The target is 5-formyltetrahydrofolate cyclo-ligase from Bacilli.

Target sequence: MREEKQLLRRQMKDKLNQLTPDQKQTIEQRLYEKLWHNDSWKAAKSIGITISQGYEWDTTPIIKKAWEQGKQVVVPKCFPKEKQLVFYQLNDFQQLESVYYGLLEPNPETSEKVLSNQIDLLLVPGLVFDKNLYRIGHGGGFYDRYLTSYDGKTISLIWREQLIEHIATKPYDIPVDDLLIDS

Starting minibinder: QDLDSEEFQEFFDKFYLAVLYYAYRNSDRDDFDDIEAFLNSDEGRQAAYDYYREGGDPYNVEEFLDRVQ

Predicted complex (target, then binder):
Amino acid sequence: MREEKQLLRRQMKDKLNQLTPDQKQTIEQRLYEKLWHNDSWKAAKSIGITISQGYEWDTTPIIKKAWEQGKQVVVPKCFPKEKQLVFYQLNDFQQLESVYYGLLEPNPETSEKVLSNQIDLLLVPGLVFDKNLYRIGHGGGFYDRYLTSYDGKTISLIWREQLIEHIATKPYDIPVDDLLIDS
Amino acid sequence: QDLDSEEFQEFFDKFYLAVLYYAYRNSDRDDFDDIEAFLNSDEGRQAAYDYYREGGDPYNVEEFLDRVQ
Repeated sequence: MREEKQLLRRQMKDKLNQLTPDQKQTIEQRLYEKLWHNDSWKAAKSIGITISQGYEWDTTPIIKKAWEQGKQVVVPKCFPKEKQLVFYQLNDFQQLESVYYGLLEPNPETSEKVLSNQIDLLLVPGLVFDKNLYRIGHGGGFYDRYLTSYDGKTISLIWREQLIEHIATKPYDIPVDDLLIDS
Repeated sequence: QDLDSEEFQEFFDKFYLAVLYYAYRNSDRDDFDDIEAFLNSDEGRQAAYDYYREGGDPYNVEEFLDRVQ
């Protein structure tokens, strides 16, 4: 089970890293169009989203679109010792600081904390998803912990190649509400 | 073997966070918990001390994790 998840994780990272910039951009543009037309996106006043890195789908255009539409954007800071994500309002990319391994996080000294009940839509990252909307991610299980007390909507943006039939789950795994799939 | 030195403790505090951030970025929940548990064990602390004595970079944890697996 853990060995199978590790293999799936490695295989998917390889596929994503092999996308050319043009291929990645084409997939991203289709995903953004699906997002703009999604009812949960249209209704949301407050959006939770990550700052993407590397092979991840680029979240910068999504953040900018949310600001253009007058939505609040909140982004997470990881507190690894507490196994906790805390979301902060992002009004300007200059609030971000580089922490370990190039990860960009909001500076808590200059950013306003936002509680989970204030976030209408959370865009949840993941690497592999199944048809029951469970995921294998690279977030140490922190989103599953966060989702325990989050009552808003969740969506993941995925490439068709990230979808498999079944992921073995534990009791603490929480599926997302919806997938927007580029096929 | 001065595992209680202030100098090693400063190294370990940085190193511990660096390893947990790496696990956060690169592992699922079970793997994160196992890495955390290892670092909190006597074996893990000794491995970190050995890495420190060899001049290990507290921000380059991949080398350390490869060695202890």

Every structure and binding outcome here is computed, and none is measured.

Does A18V+Y21N+E36D give the binder better affinity than the incumbent, initially the starting design?

Prediction: No, poorer affinity. On binder helix 1, Y21 packs against target P80, V99, Y100, Y101, L103 and E105, and hydrogen-bonds to E105 and the C78 backbone. The small N21 reaches only Y100, probably the main cost. V18 loses a backbone hydrogen bond to target Y101, while D36 on helix 2 preserves the salt bridge to target K83.

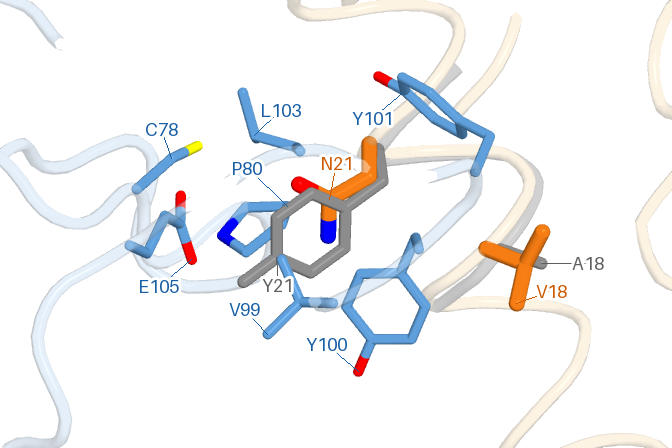
Y21N and A18V near target Y100, Y101 and E105, with old side chains gray, new ones orange and target residues blue. Here and below, any dashes link polar atoms that lie close in one sampled model; only those that persist from model to model count as bonds in the text.

Would V19S+A23E+S27K bind less well than the incumbent?

Prediction: Yes, far less well. V19 and A23 on helix 1 only graze the target, while loop residue S27 pairs backbones with target G140. Longer side chains may crowd that loop, but the variant's placement is too uncertain to tell.

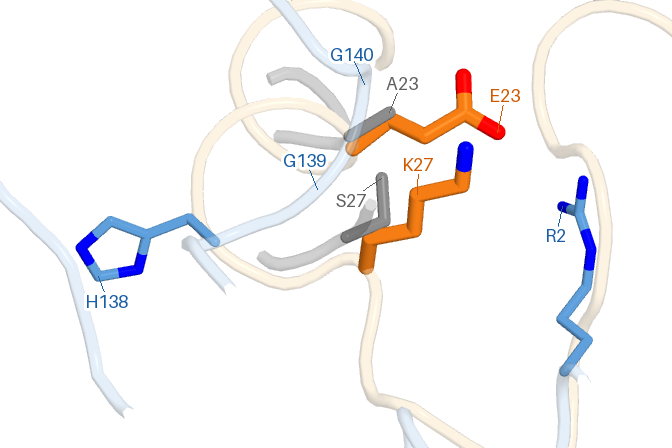
S27K and A23E near target H138, G139 and G140.

Does Y21R+Y24W+Y59F hold onto the target as well as before?

Prediction: No, far less well. R21 retains only target V99 and Y100, losing the tyrosine's hydrogen bonds. W24 on helix 1 trades target L103 for Y143, and loop residue F59 slips away from target Y100. Arginine seems a poor match for a largely nonpolar site.

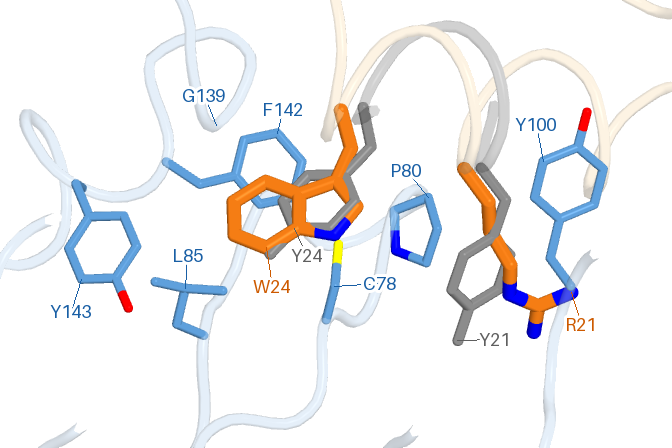
Y24W and Y21R near target C78, Y100 and F142.

Imagine the incumbent with L17P+A18V+F32I. How would its affinity compare?

Prediction: Much lower. P17 gives up leucine's packing on target P80 and Y100 and may distort helix 1. V18 again loses the bond to target Y101. On helix 2, F32 lies against target P80, K83, G140 and F142, whereas I32 reaches only F142.

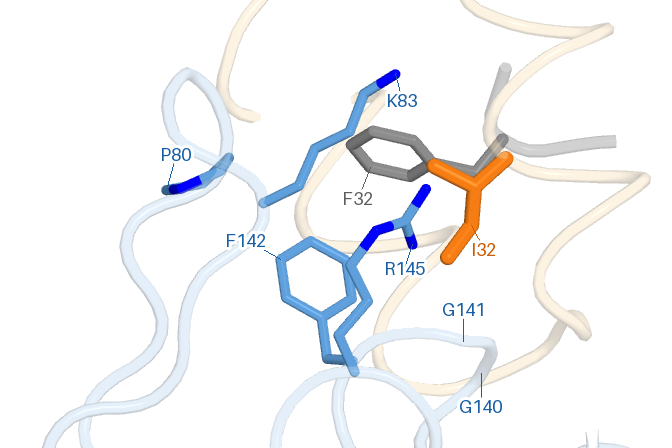
F32I near target P80, K83 and F142.

Does R25K+D28H+R29N improve affinity?

Prediction: No, affinity is poorer. K25 on helix 1 keeps the links to target Q53 and E56 but leaves L103. Loop residue H28 loses the salt bridge to target R9. N29 on helix 2 removes a like charge beside target R145, but also the packing against it, which may offset the relief.

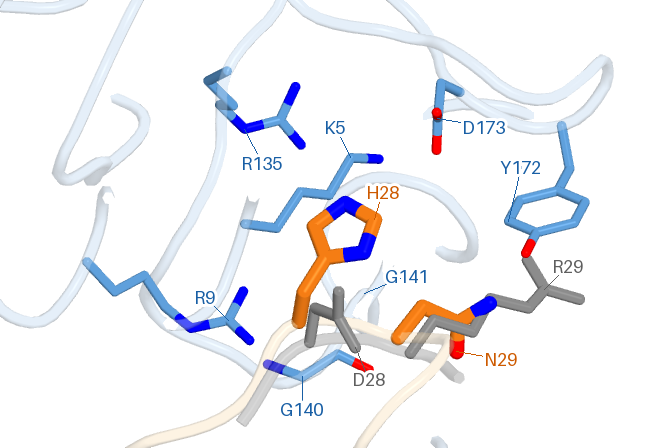
R29N and D28H near target R9, G141 and Y172.

Would L20A+D30F bind less well than the incumbent?

Prediction: Yes, far less well, with no reliable bound structure. L20 on helix 1 rests on target P80 and K81, and D30 on helix 2 hydrogen-bonds to target Y172. Alanine is probably too short for the first role, and phenylalanine's ring cannot make that bond.

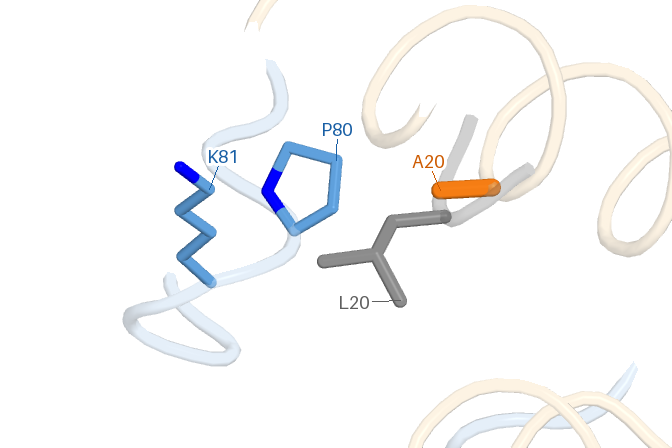
L20A near target P80 and K81.

Does Y24W+D30E hold on as well as before?

Prediction: No, far less well. W24 keeps the tyrosine's contacts, including target C78, L85, L103 and F142. E30 exchanges the bond to target Y172 for a salt bridge with K170. These contacts leave so large a drop unexplained.

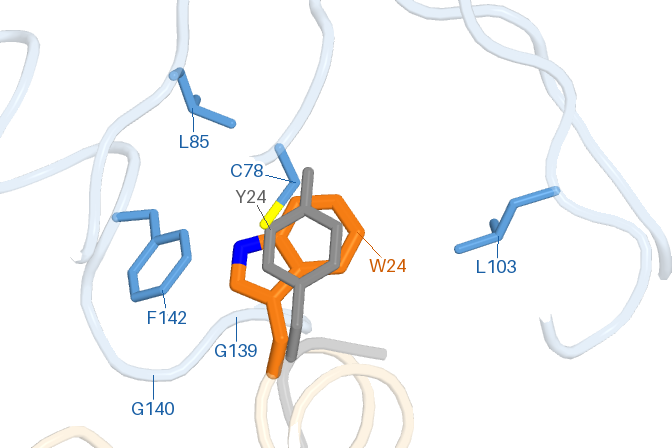
Y24W near target C78, L85, L103 and F142.

Imagine the incumbent with A23G+D31G+F32M. How would its affinity compare?

Prediction: Much lower. G31 on helix 2 loses the salt bridge to target R2 and the hydrogen bond to Q6. M32 keeps target P80 and F142 but not K83 or G140. Both new glycines may also loosen their helices.

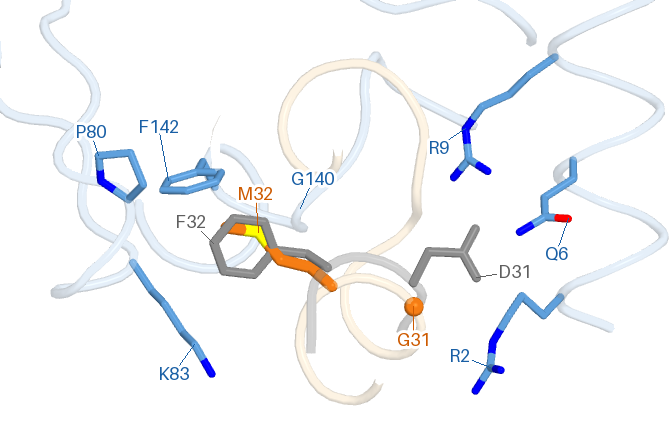
F32M and D31G near target R2, Q6, P80 and F142.

Does K14M+Y22E give better affinity?

Prediction: No, poorer affinity. On helix 1, M14 loses the backbone hydrogen bond to target Y100. E22 bonds to Y100 but abandons the packing on target Y101. Binder L17 and A18 also lose contacts with these tyrosines, suggesting a looser fit.

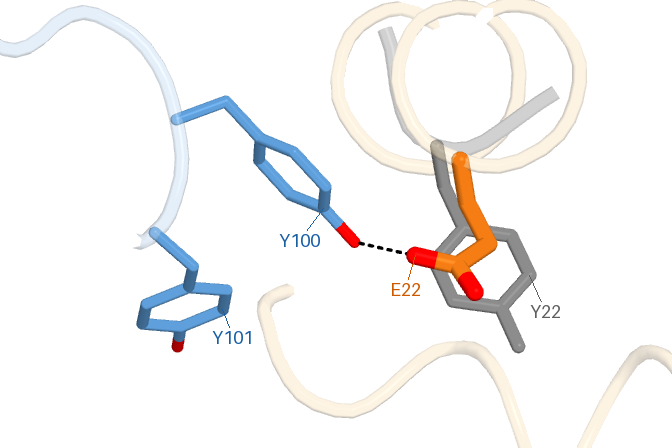
Y22E near target Y100 and Y101.

Would Y22R+V61E bind less well than the incumbent?

Prediction: Yes, less well. R22 still lies against target Y101, but E61 on helix 4 hardly reaches it. Charged side chains probably cover this ring less well than tyrosine and valine do.

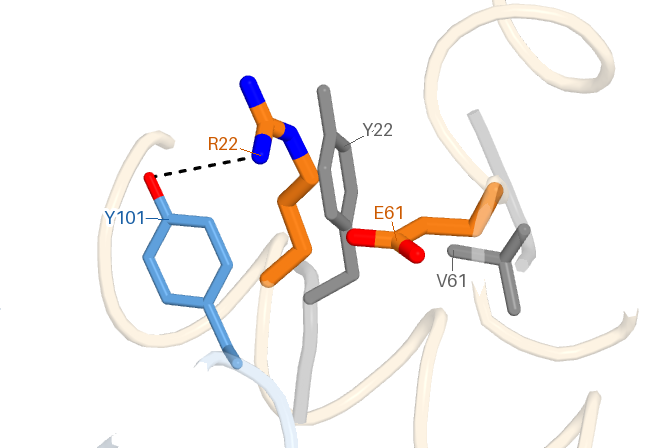
Y22R and V61E near target Y101.

Does K14E+E36L hold on as well as before?

Prediction: Yes, and even better, so both edits enter the incumbent. E14 replaces a backbone bond with side-chain hydrogen bonding and packing on target Y100. L36 trades the salt bridge to target K83 for packing, plausibly along lysine's nonpolar stem. Either edit could drive the gain, which comes despite some lost packing around target P80, K81 and K83.

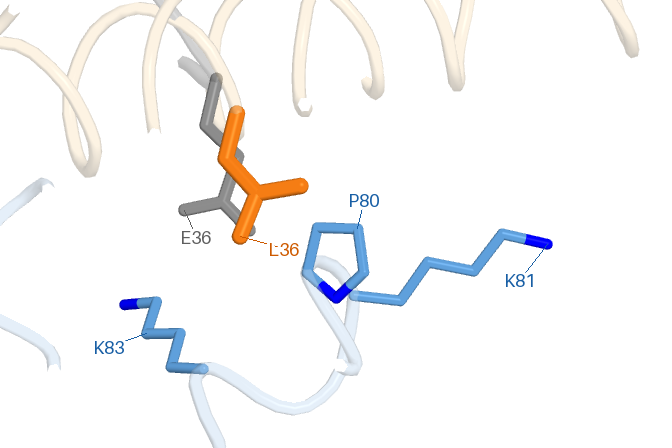
E36L near target P80, K81 and K83.

Imagine the new incumbent with Y21K+A23Y. How would its affinity compare?

Prediction: Much lower. K21 bonds to the target C78 backbone and pairs with E105, but loses V99, Y101 and L103 and brings positive charge near K77. Y23 gains a backbone bond to target G140 as binder S27 loses one. A salt bridge seems a poor substitute for the ring at 21.

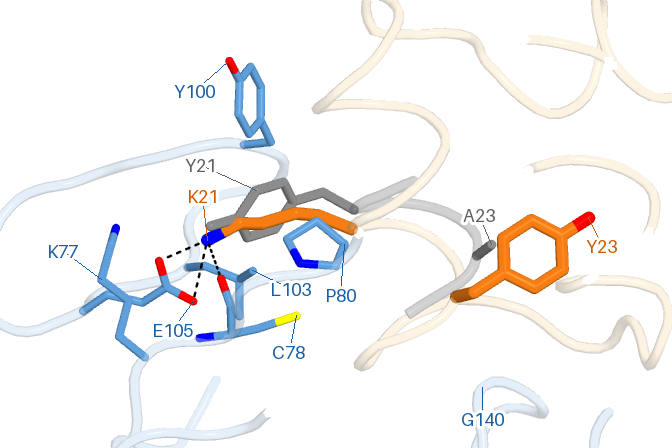
Y21K and A23Y near target K77, E105 and G140.

Does R29L+F32M improve affinity?

Prediction: No, affinity is far poorer, and no dependable placement emerges. The incumbent's R29 lies against target G141, R145 and Y172, and its F32 against P80 and F142. Arginine's reach and phenylalanine's flat ring may both matter.

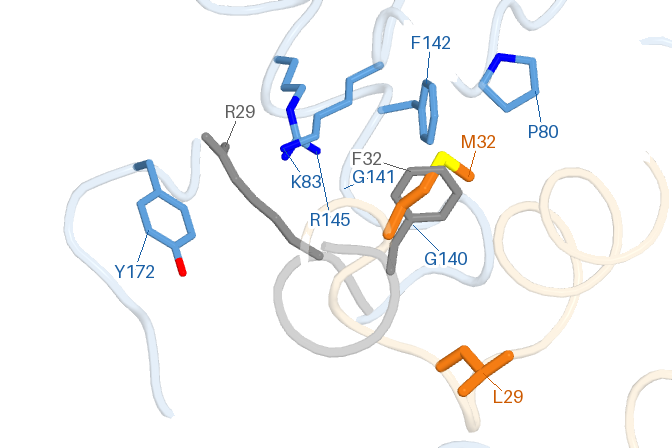
R29L and F32M, overlaid on the earlier design's pose, near target P80, F142, R145 and Y172.

Would A18W+Y24W bind less well than the incumbent?

Prediction: Yes, far less well. W18 adds packing on target Y101, while W24 gains a hydrogen bond to the target G139 backbone but leaves L85. Binder R25 and Y59 lose target Q53 and Y100, respectively. The larger rings may strain the fit.

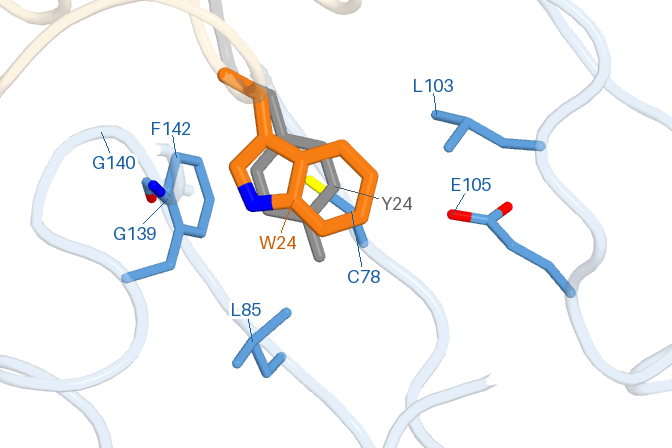
Y24W near target L85, G139 and F142.

Does R25S+F32L+Y59W hold on as well as before?

Prediction: No, far less well, and its position on the target is uncertain. Serine is probably too short for R25's bonds to target Q53 and E56. L32 removes the ring against target P80 and F142, and W59 enlarges the one against Y100.

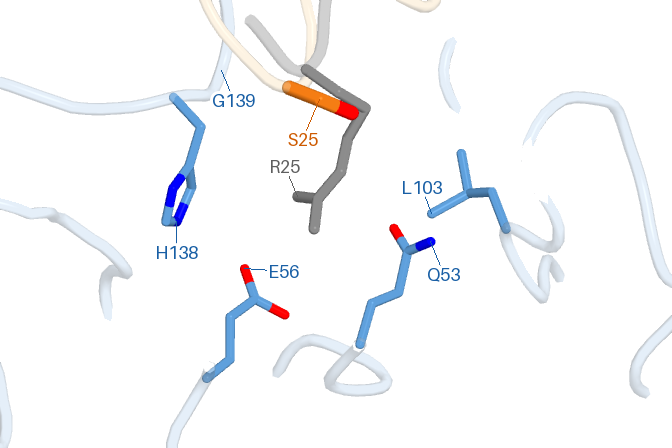
R25S near target Q53, E56 and H138.

Imagine the incumbent with A18S+D31E+F32Y. How would its affinity compare?

Prediction: Higher, and all three edits carry forward. S18 keeps alanine's contacts and adds a hydrogen bond to target Y101. E31 trades the salt bridge to target R2 for a hydrogen bond to Q6. Y32 keeps the ring packing, adds target K83 and G140, and bonds to the P80 backbone. Adding hydroxyls with little extra bulk plausibly helps, though no edit is tested alone.

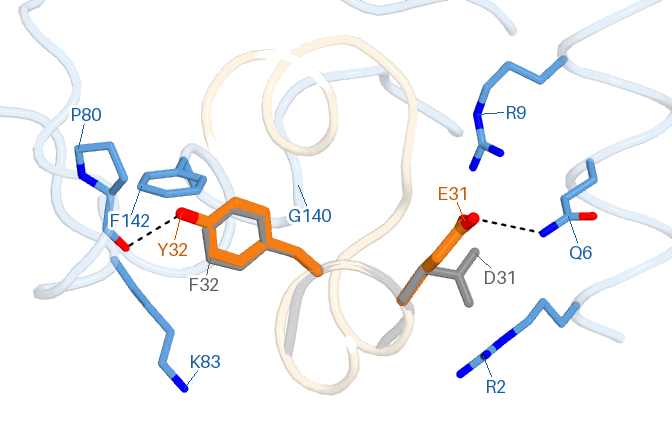
F32Y and D31E near target R2, Q6, P80 and F142.

Does S18A+L36E give better affinity than this incumbent?

Prediction: No, poorer affinity. A18 loses the extra bond to target Y101, and E36 returns from packing on target K83 to a salt bridge. New salt bridges from binder D28 and E31 to target R9 do not compensate. S18, L36 or both therefore seem to contribute.

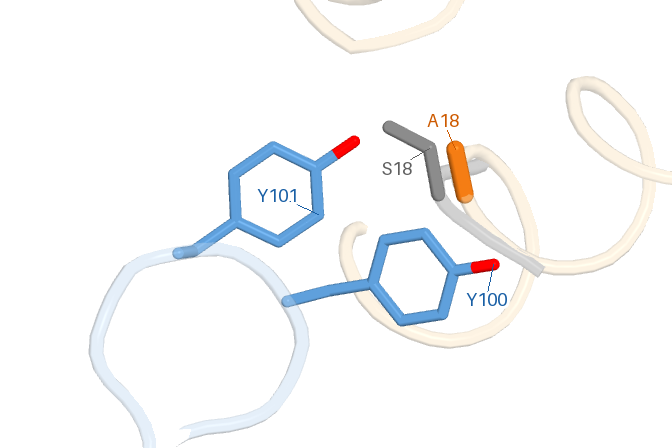
S18A near target Y100 and Y101.

The best design carries K14E+A18S+D31E+F32Y+E36L. It has a confidently modelled interface and is predicted to bind far better than the start.

Final sequence: QDLDSEEFQEFFDEFYLSVLYYAYRNSDRDEYDDILAFLNSDEGRQAAYDYYREGGDPYNVEEFLDRVQ

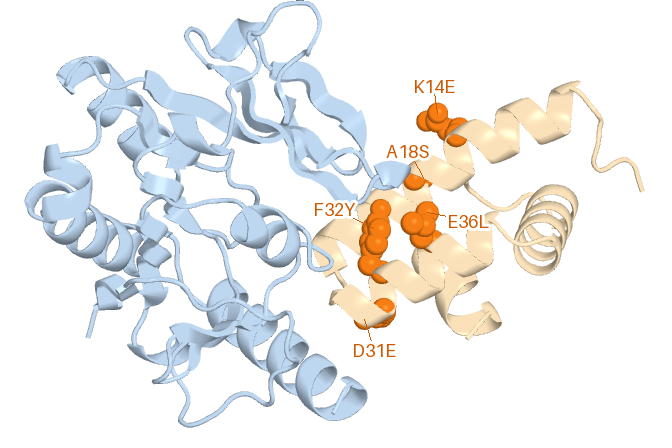
The final complex, with the target pale blue, the binder pale orange and side chains changed from the start as orange spheres.

What does this target want from a binder?

The predictions favor three tyrosines at the heart of the interface: binder Y21 between target P80, Y100 and E105, Y24 against L85, L103 and F142, and Y32 against P80 and F142. Around target Y100 and Y101, they favor glutamate at binder position 14, a small serine at 18, and packing from L17, Y22 and Y59. Leucines at 20 and 36 suit target P80 and K83. Binder R25 reaches target Q53 and E56, R29 lies against Y172, and binder D30, D33 and D34 meet target K170, K83, R145 and R2.

The predictions disfavor replacing Y21, tryptophan at 24, nonaromatic residues at 32, larger side chains at 18 and 23, and proline or glycine in the contact helices. Since every step combines edits, these preferences remain inferences.